Substitutions in a minibinder against an archaeal AsnC/Lrp protein

The starting design is a 77-residue minibinder directed at an archaeal protein containing the ligand binding domain of the AsnC/Lrp transcription regulators.

Starting design: SSYLVELEPKSEEAAENMAEKVAKAFGISEELVEALLNENGGPVLPIVVEGEDAEESIRRKAEELKEDFNVTITKLN

Target: MVRGHILITTAPGEMRDIRERIESLSNIKSVEMVTGPYDLIAQAEAEDLSTLTSTVLDNIRHITGVLDTTTCVVIE

Computed backbone of the complex, before any changes:
Amino acid sequence: MVRGHILITTAPGEMRDIRERIESLSNIKSVEMVTGPYDLIAQAEAEDLSTLTSTVLDNIRHITGVLDTTTCVVIE
Amino acid sequence: SSYLVELEPKSEEAAENMAEKVAKAFGISEELVEALLNENGGPVLPIVVEGEDAEESIRRKAEELKEDFNVTITKLN
Repeated sequence: MVRGHILITTAPGEMRDIRERIESLSNIKSVEMVTGPYDLIAQAEAEDLSTLTSTVLDNIRHITGVLDTTTCVVIE
Repeated sequence: SSYLVELEPKSEEAAENMAEKVAKAFGISEELVEALLNENGGPVLPIVVEGEDAEESIRRKAEELKEDFNVTITKLN
């Protein structure tokens, strides 16, 4: 089981719609608006890193208005 | 609290040794670090650290790494 954060930048004015779309995806536990160089952070859990990255590529990147994604592993 | 740590190698040598040095500092496998670099396309490696003592833990690790890496720390929440 791998916990990851997916850092997302969005087109202007689309952040709330994109947040709602991502929140409904499998493996996504929550999506929050954040400060810093990104607009949204999606908290995800998957069986392994390969599954986590597949979720980013197949589901999030195909959402209109998502400009960039970065996948981070979470360390406690 | 959650913090984004971005590690940028200062030299090509640091970039080549990044997986070993970062894995040791953060207590994770080199294989995982290499996979993250490949997924994100390097050379900047982003890691999220969570916990009550996350900021202090990150600053200690940054001291270990600052000779080879520029370390940027951003609070996410």

The binder's second strand runs alongside a target strand, with Val48 and Glu50 making backbone hydrogen bonds to the stretch from target Val73 to Ile75. Its second helix rests against target Leu49, Thr53 and Val73, and binder Asn40 hydrogen bonds to the backbone of target Thr71. All structures and effects on binding here are computed estimates, not measurements. Each mutant is compared with the reference, the best design so far.

The first substitution, I47V, probably makes no difference to predicted binding. This second-strand residue touches target Ile75 as either isoleucine or valine, so the extra methyl group appears dispensable. The starting design remains the reference.

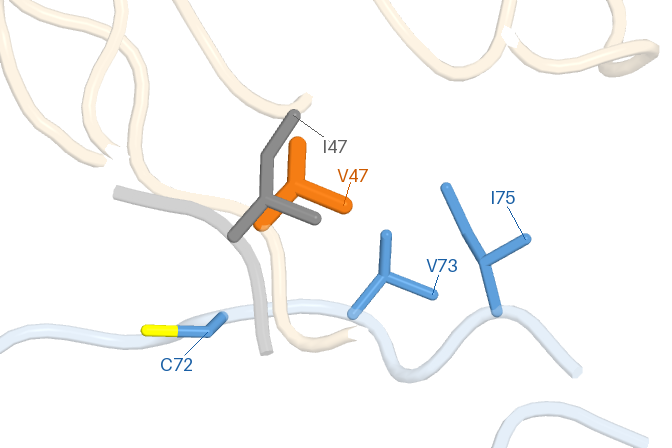
I47V, with the old side chain in gray, the new one in orange, and target Cys72, Val73 and Ile75 in blue. The close-ups each come from a single predicted structure, whose polar contacts are dashed; the text follows the consensus of the predictions, so the two can differ.

The joint effect of E39V and P46S on binding is predicted to be favorable. In the second helix, valine keeps the glutamate's contact with target Thr53 and adds target Leu57, a suitable partner for a nonpolar side chain. In the second strand, proline lay against target Thr70 and Cys72, which serine only grazes. This mutant cannot separate the two contributions, and both substitutions enter the reference.

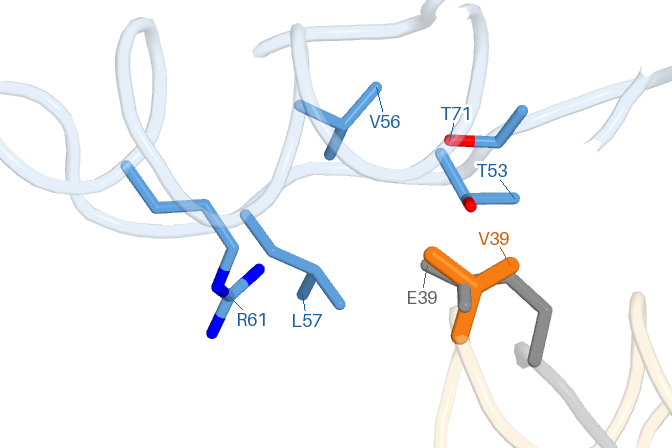
E39V beside target Thr53, Val56, Leu57, Arg61 and Thr71.

If the binder acquires L32M, the complex is expected to be more stable. Both side chains reach from the second helix to target Leu49 and Val73, so the contacts alone do not explain the gain, though flexible methionine may fit this hydrophobic patch better. Met32 is carried forward.

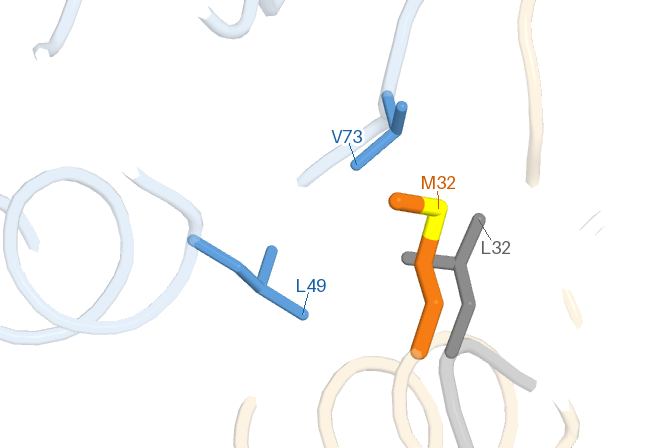
L32M beside target Leu49 and Val73.

Relative to the reference, N40T with V48L seems to strongly disfavor complex formation in the model. Asn40 supplied the hydrogen bond to target Thr71, while Val48 nestled among target His5, Cys72 and Val74. The mutant cannot be placed reliably on the target, so its contacts are unknown, and neither substitution can be blamed alone. Both are dropped.

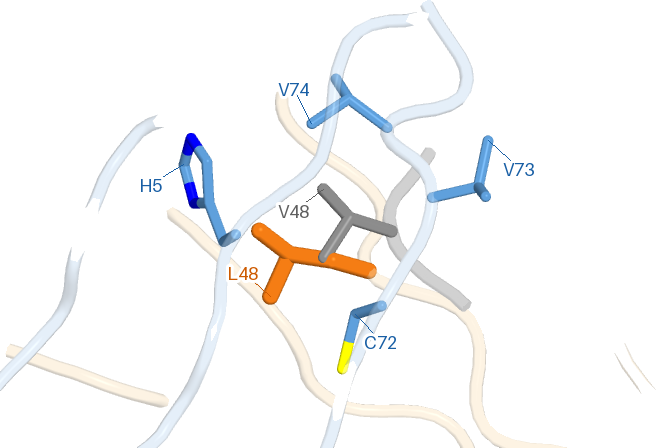
V48L with target His5, Cys72, Val73 and Val74.

Swapping in S46V is predicted to give a weaker binder. Valine presses against target Thr70 and Cys72, much as the original proline did, whereas serine scarcely reaches them. More contact need not help, and this strand position may simply prefer a small or polar residue. Ser46 stays.

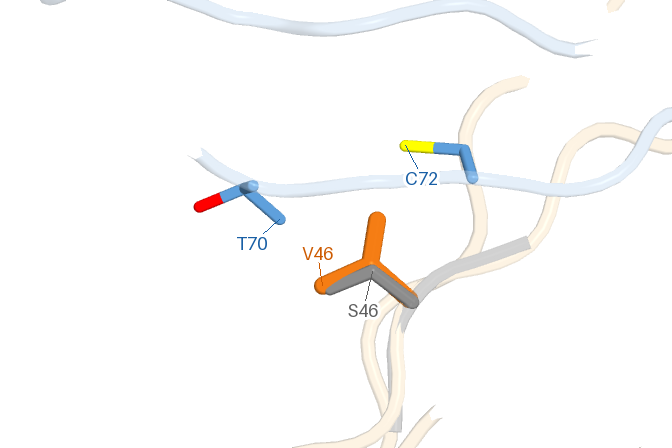
S46V beside target Thr70 and Cys72.

Once V48R is made, the modelled interaction is severely undermined. Arginine keeps the backbone pairing and even hydrogen bonds to target His5, but it loses valine's contact with target Cys72, and binder Leu4 parts from target Leu7. A long, charged side chain is probably hard to bury here. The reference keeps Val48.

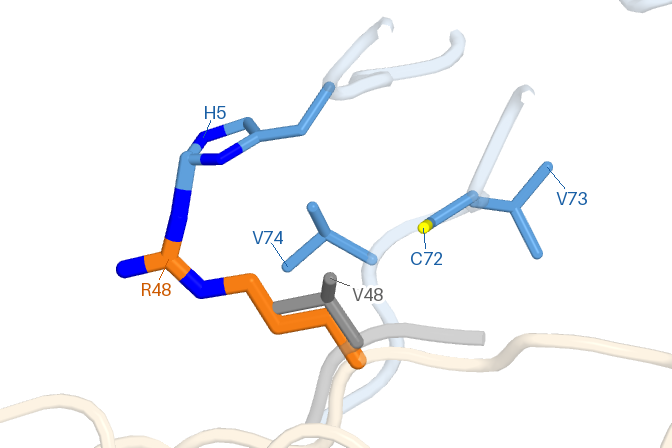
V48R among target His5, Cys72, Val73 and Val74.

Together, N40W and V49M are predicted to impair binding greatly. Tryptophan touches target Thr53, Val56 and Thr71 but lacks asparagine's hydrogen bond, and binder Met32 loses target Leu49 and Val73, suggesting a displaced helix. Strand position 49 only brushes target Ile75 with either residue. Suspicion therefore falls on the tryptophan, although it is not tested alone, and neither substitution is kept.

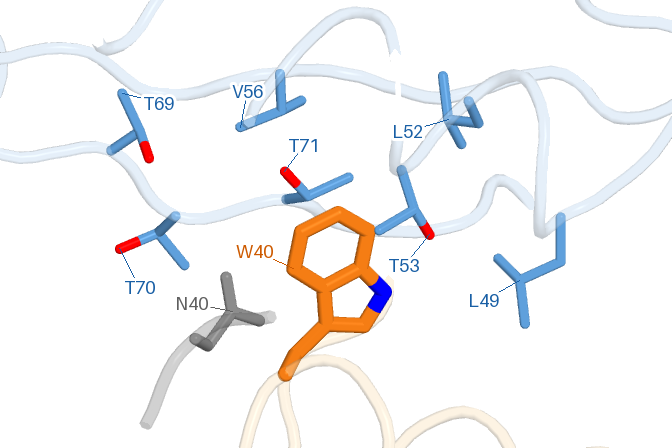
N40W amid target residues including Thr53, Val56, Thr70 and Thr71.

The computed effect of A35E on binding is favorable. From the second helix, alanine touched only target Leu49. Glutamate keeps that contact and extends to target Thr53, forming a hydrogen bond. Its nonpolar stem and polar tip plausibly suit this mixed surface, and Glu35 joins the reference.

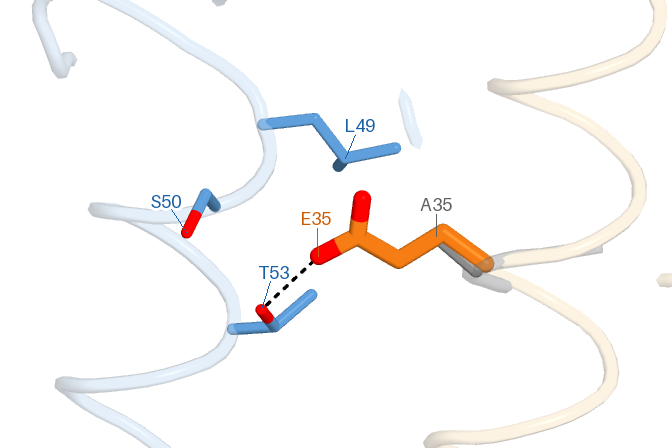
A35E beside target Leu49, Ser50 and Thr53.

Should the binder acquire V48P, the complex is expected to be far less stable. No trustworthy arrangement of the two proteins emerges. Val48 paired through its backbone with target Val73 and Ile75, and proline, which has no amide hydrogen to donate, probably breaks that pairing. Valine is retained.

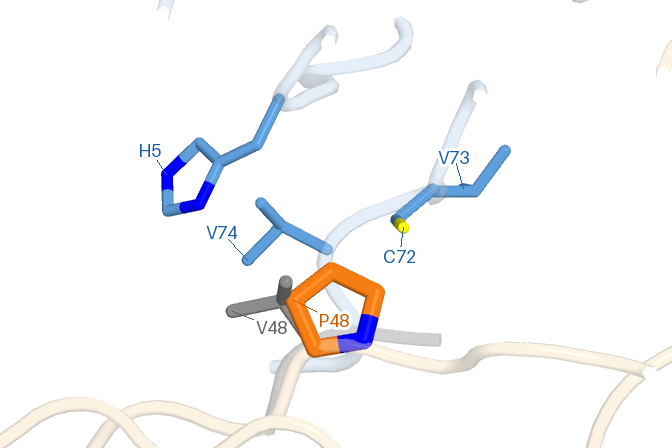
V48P with target His5, Cys72, Val73 and Val74.

Compared with the reference, E35A plus N40L is predicted to disfavor complex formation sharply. Alanine gives up the hydrogen bond to target Thr53, and leucine touches target Thr71 without bonding to its backbone. The second helix thus loses polar anchoring, while binder Met32 again leaves its hydrophobic patch. Either substitution could contribute, and both are discarded.

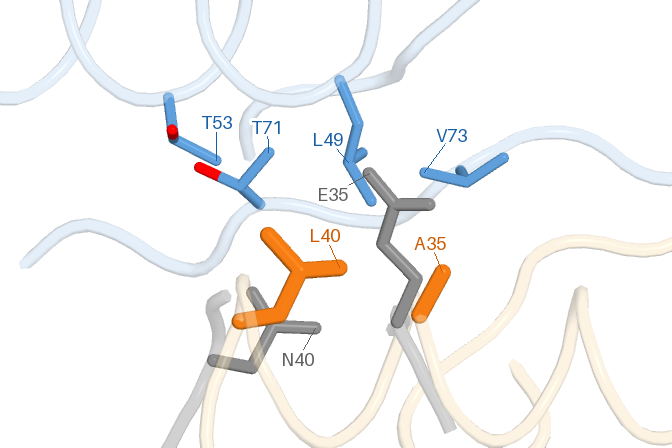
N40L and E35A near target Leu49, Thr53, Thr71 and Val73, with the old binder laid onto the new pose.

Introducing N38R and D53R yields a stronger binder in the prediction. Neither original residue had a lasting contact with the target. Arg38, in the second helix, just skims target Thr53 and Leu57, and Arg53, in a binder loop, makes no steady contact. The contacts do not explain the gain, although the added positive charge might act at a distance. Both are carried forward.

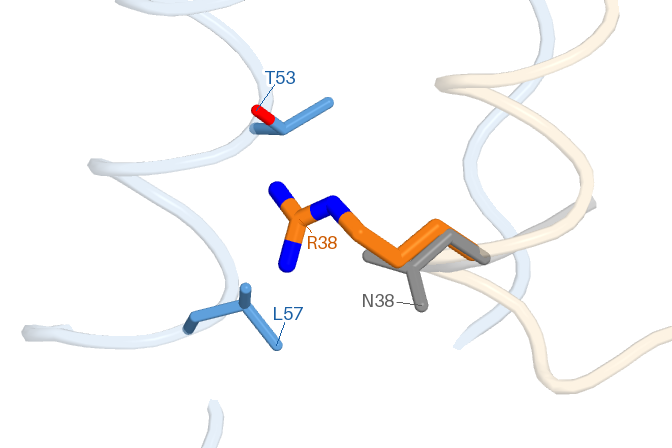
N38R near target Thr53 and Leu57.

With E50Y in place, the computed interaction is weakened. In the second strand, glutamate formed a salt bridge with target Arg3 and touched target Val74, despite lying near the like charge of target Glu76. Tyrosine keeps the backbone bond to target Ile75 and leans on Glu76, but gives up Arg3 and Val74. The salt bridge seems to be worth the nearby repulsion, and Glu50 stays.

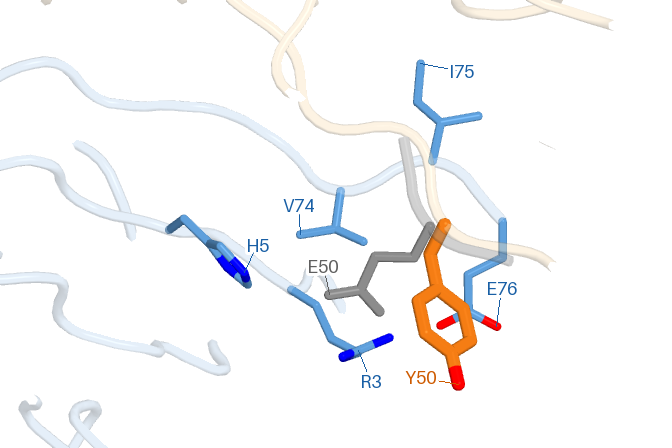
E50Y among target Arg3, His5, Val74, Ile75 and Glu76.

N40L on its own is predicted to impair binding severely. Leucine is close to asparagine in size, yet it loses the contact with target Thr70 and cannot hydrogen bond through its side chain to the backbone of target Thr71. Binder Met32 also comes away from target Leu49 and Val73. This suggests that the amide of Asn40 helps position the whole helix, and the reference keeps it.

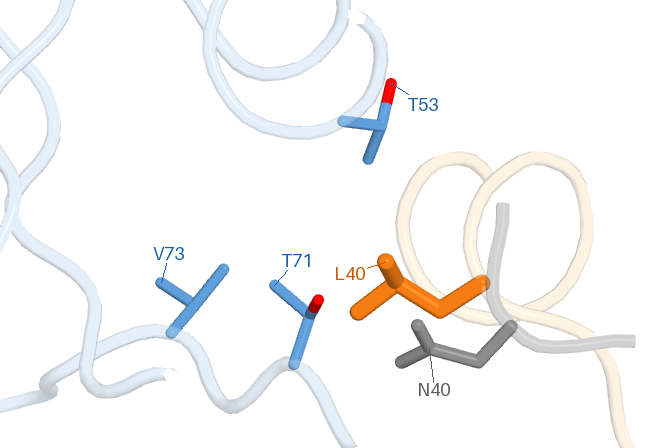
N40L near target Thr53, Thr71 and Val73, with the old binder laid onto the new pose.

The effect of L45V on modelled binding is favorable. This second-strand position has no steady target contact before or after, so the benefit is presumably indirect. Binder Val39, Ser46 and Ile47 gain contacts with target Thr71, Cys72 and Ile75, respectively, while binder Ile28 loses Ile75. The smaller side chain may let its neighbors settle differently. Val45 enters the reference.

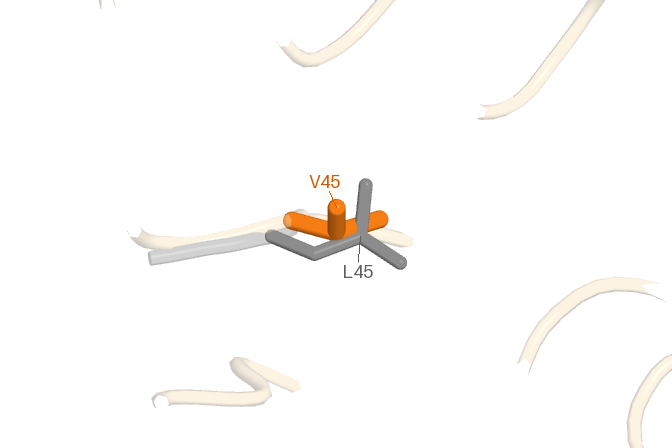
L45V, with no target residue close enough to be drawn.

Assuming the binder acquires V39E, the predicted complex is much less stable. Valine lay against target Thr53, Val56, Leu57 and Thr71. Glutamate, the original residue, keeps only Thr53 of these and forms a salt bridge with target Arg61. The charge pair apparently cannot repay the lost nonpolar packing, so Val39 remains.

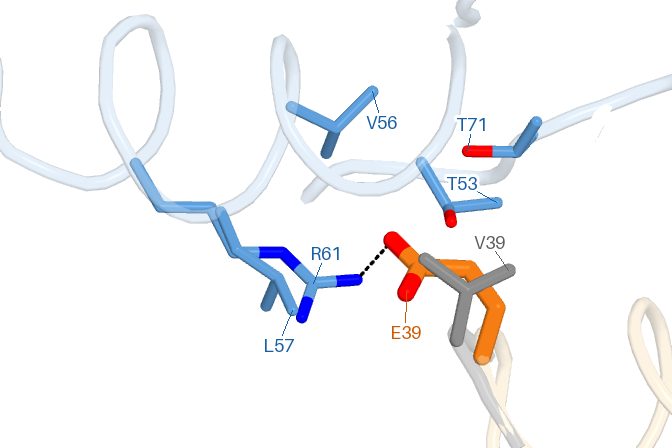
V39E beside target Thr53, Val56, Leu57, Arg61 and Thr71.

Relative to the reference, F26W seems to leave predicted complex formation unaffected. Either aromatic ring reaches from the first helix to target Ile75, and the larger one brings no evident advantage. Phe26 is kept.

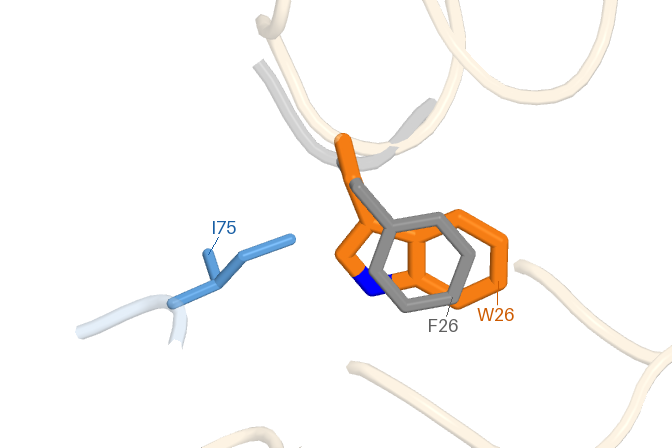
F26W beside target Ile75.

The best design overall carries L32M, A35E, N38R, E39V, L45V, P46S and D53R. It is predicted to bind far better than the starting design, and its interface is modelled with confidence.

Final design: SSYLVELEPKSEEAAENMAEKVAKAFGISEEMVEELLRVNGGPVVSIVVEGERAEESIRRKAEELKEDFNVTITKLN

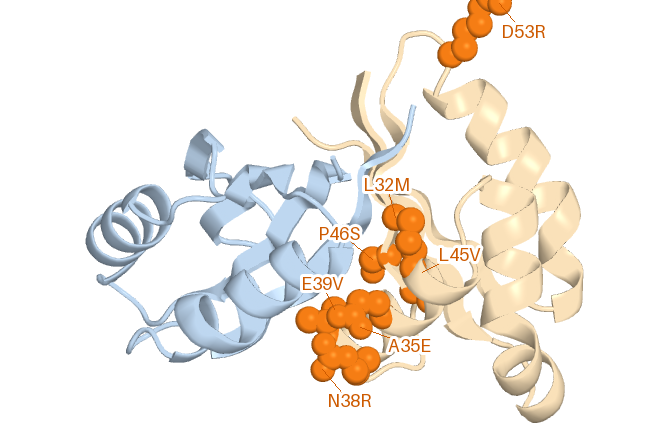
The final complex, with the target in pale blue, the binder in pale orange, and side chains that differ from the start as orange spheres.

Against this target, the predictions favor a binder strand that pairs with the backbone of target Val73 and Ile75. It does best with a small serine at position 46, a compact valine at 48, and a glutamate at 50 facing target Arg3. On the binder's second helix, they favor methionine at 32 against target Leu49 and Val73, glutamate at 35 bonding to target Thr53, nonpolar valine at 39 against target Val56 and Leu57, and asparagine at 40 bonding to the backbone of target Thr71. Valine at 45 and the arginine pair at 38 and 53 appear to help with little direct contact, while positions 26 and 47 tolerate the similar residues tried. The predictions argue against proline or arginine at 48, valine at 46, tyrosine at 50, glutamate at 39, and a hydrophobic replacement for Asn40.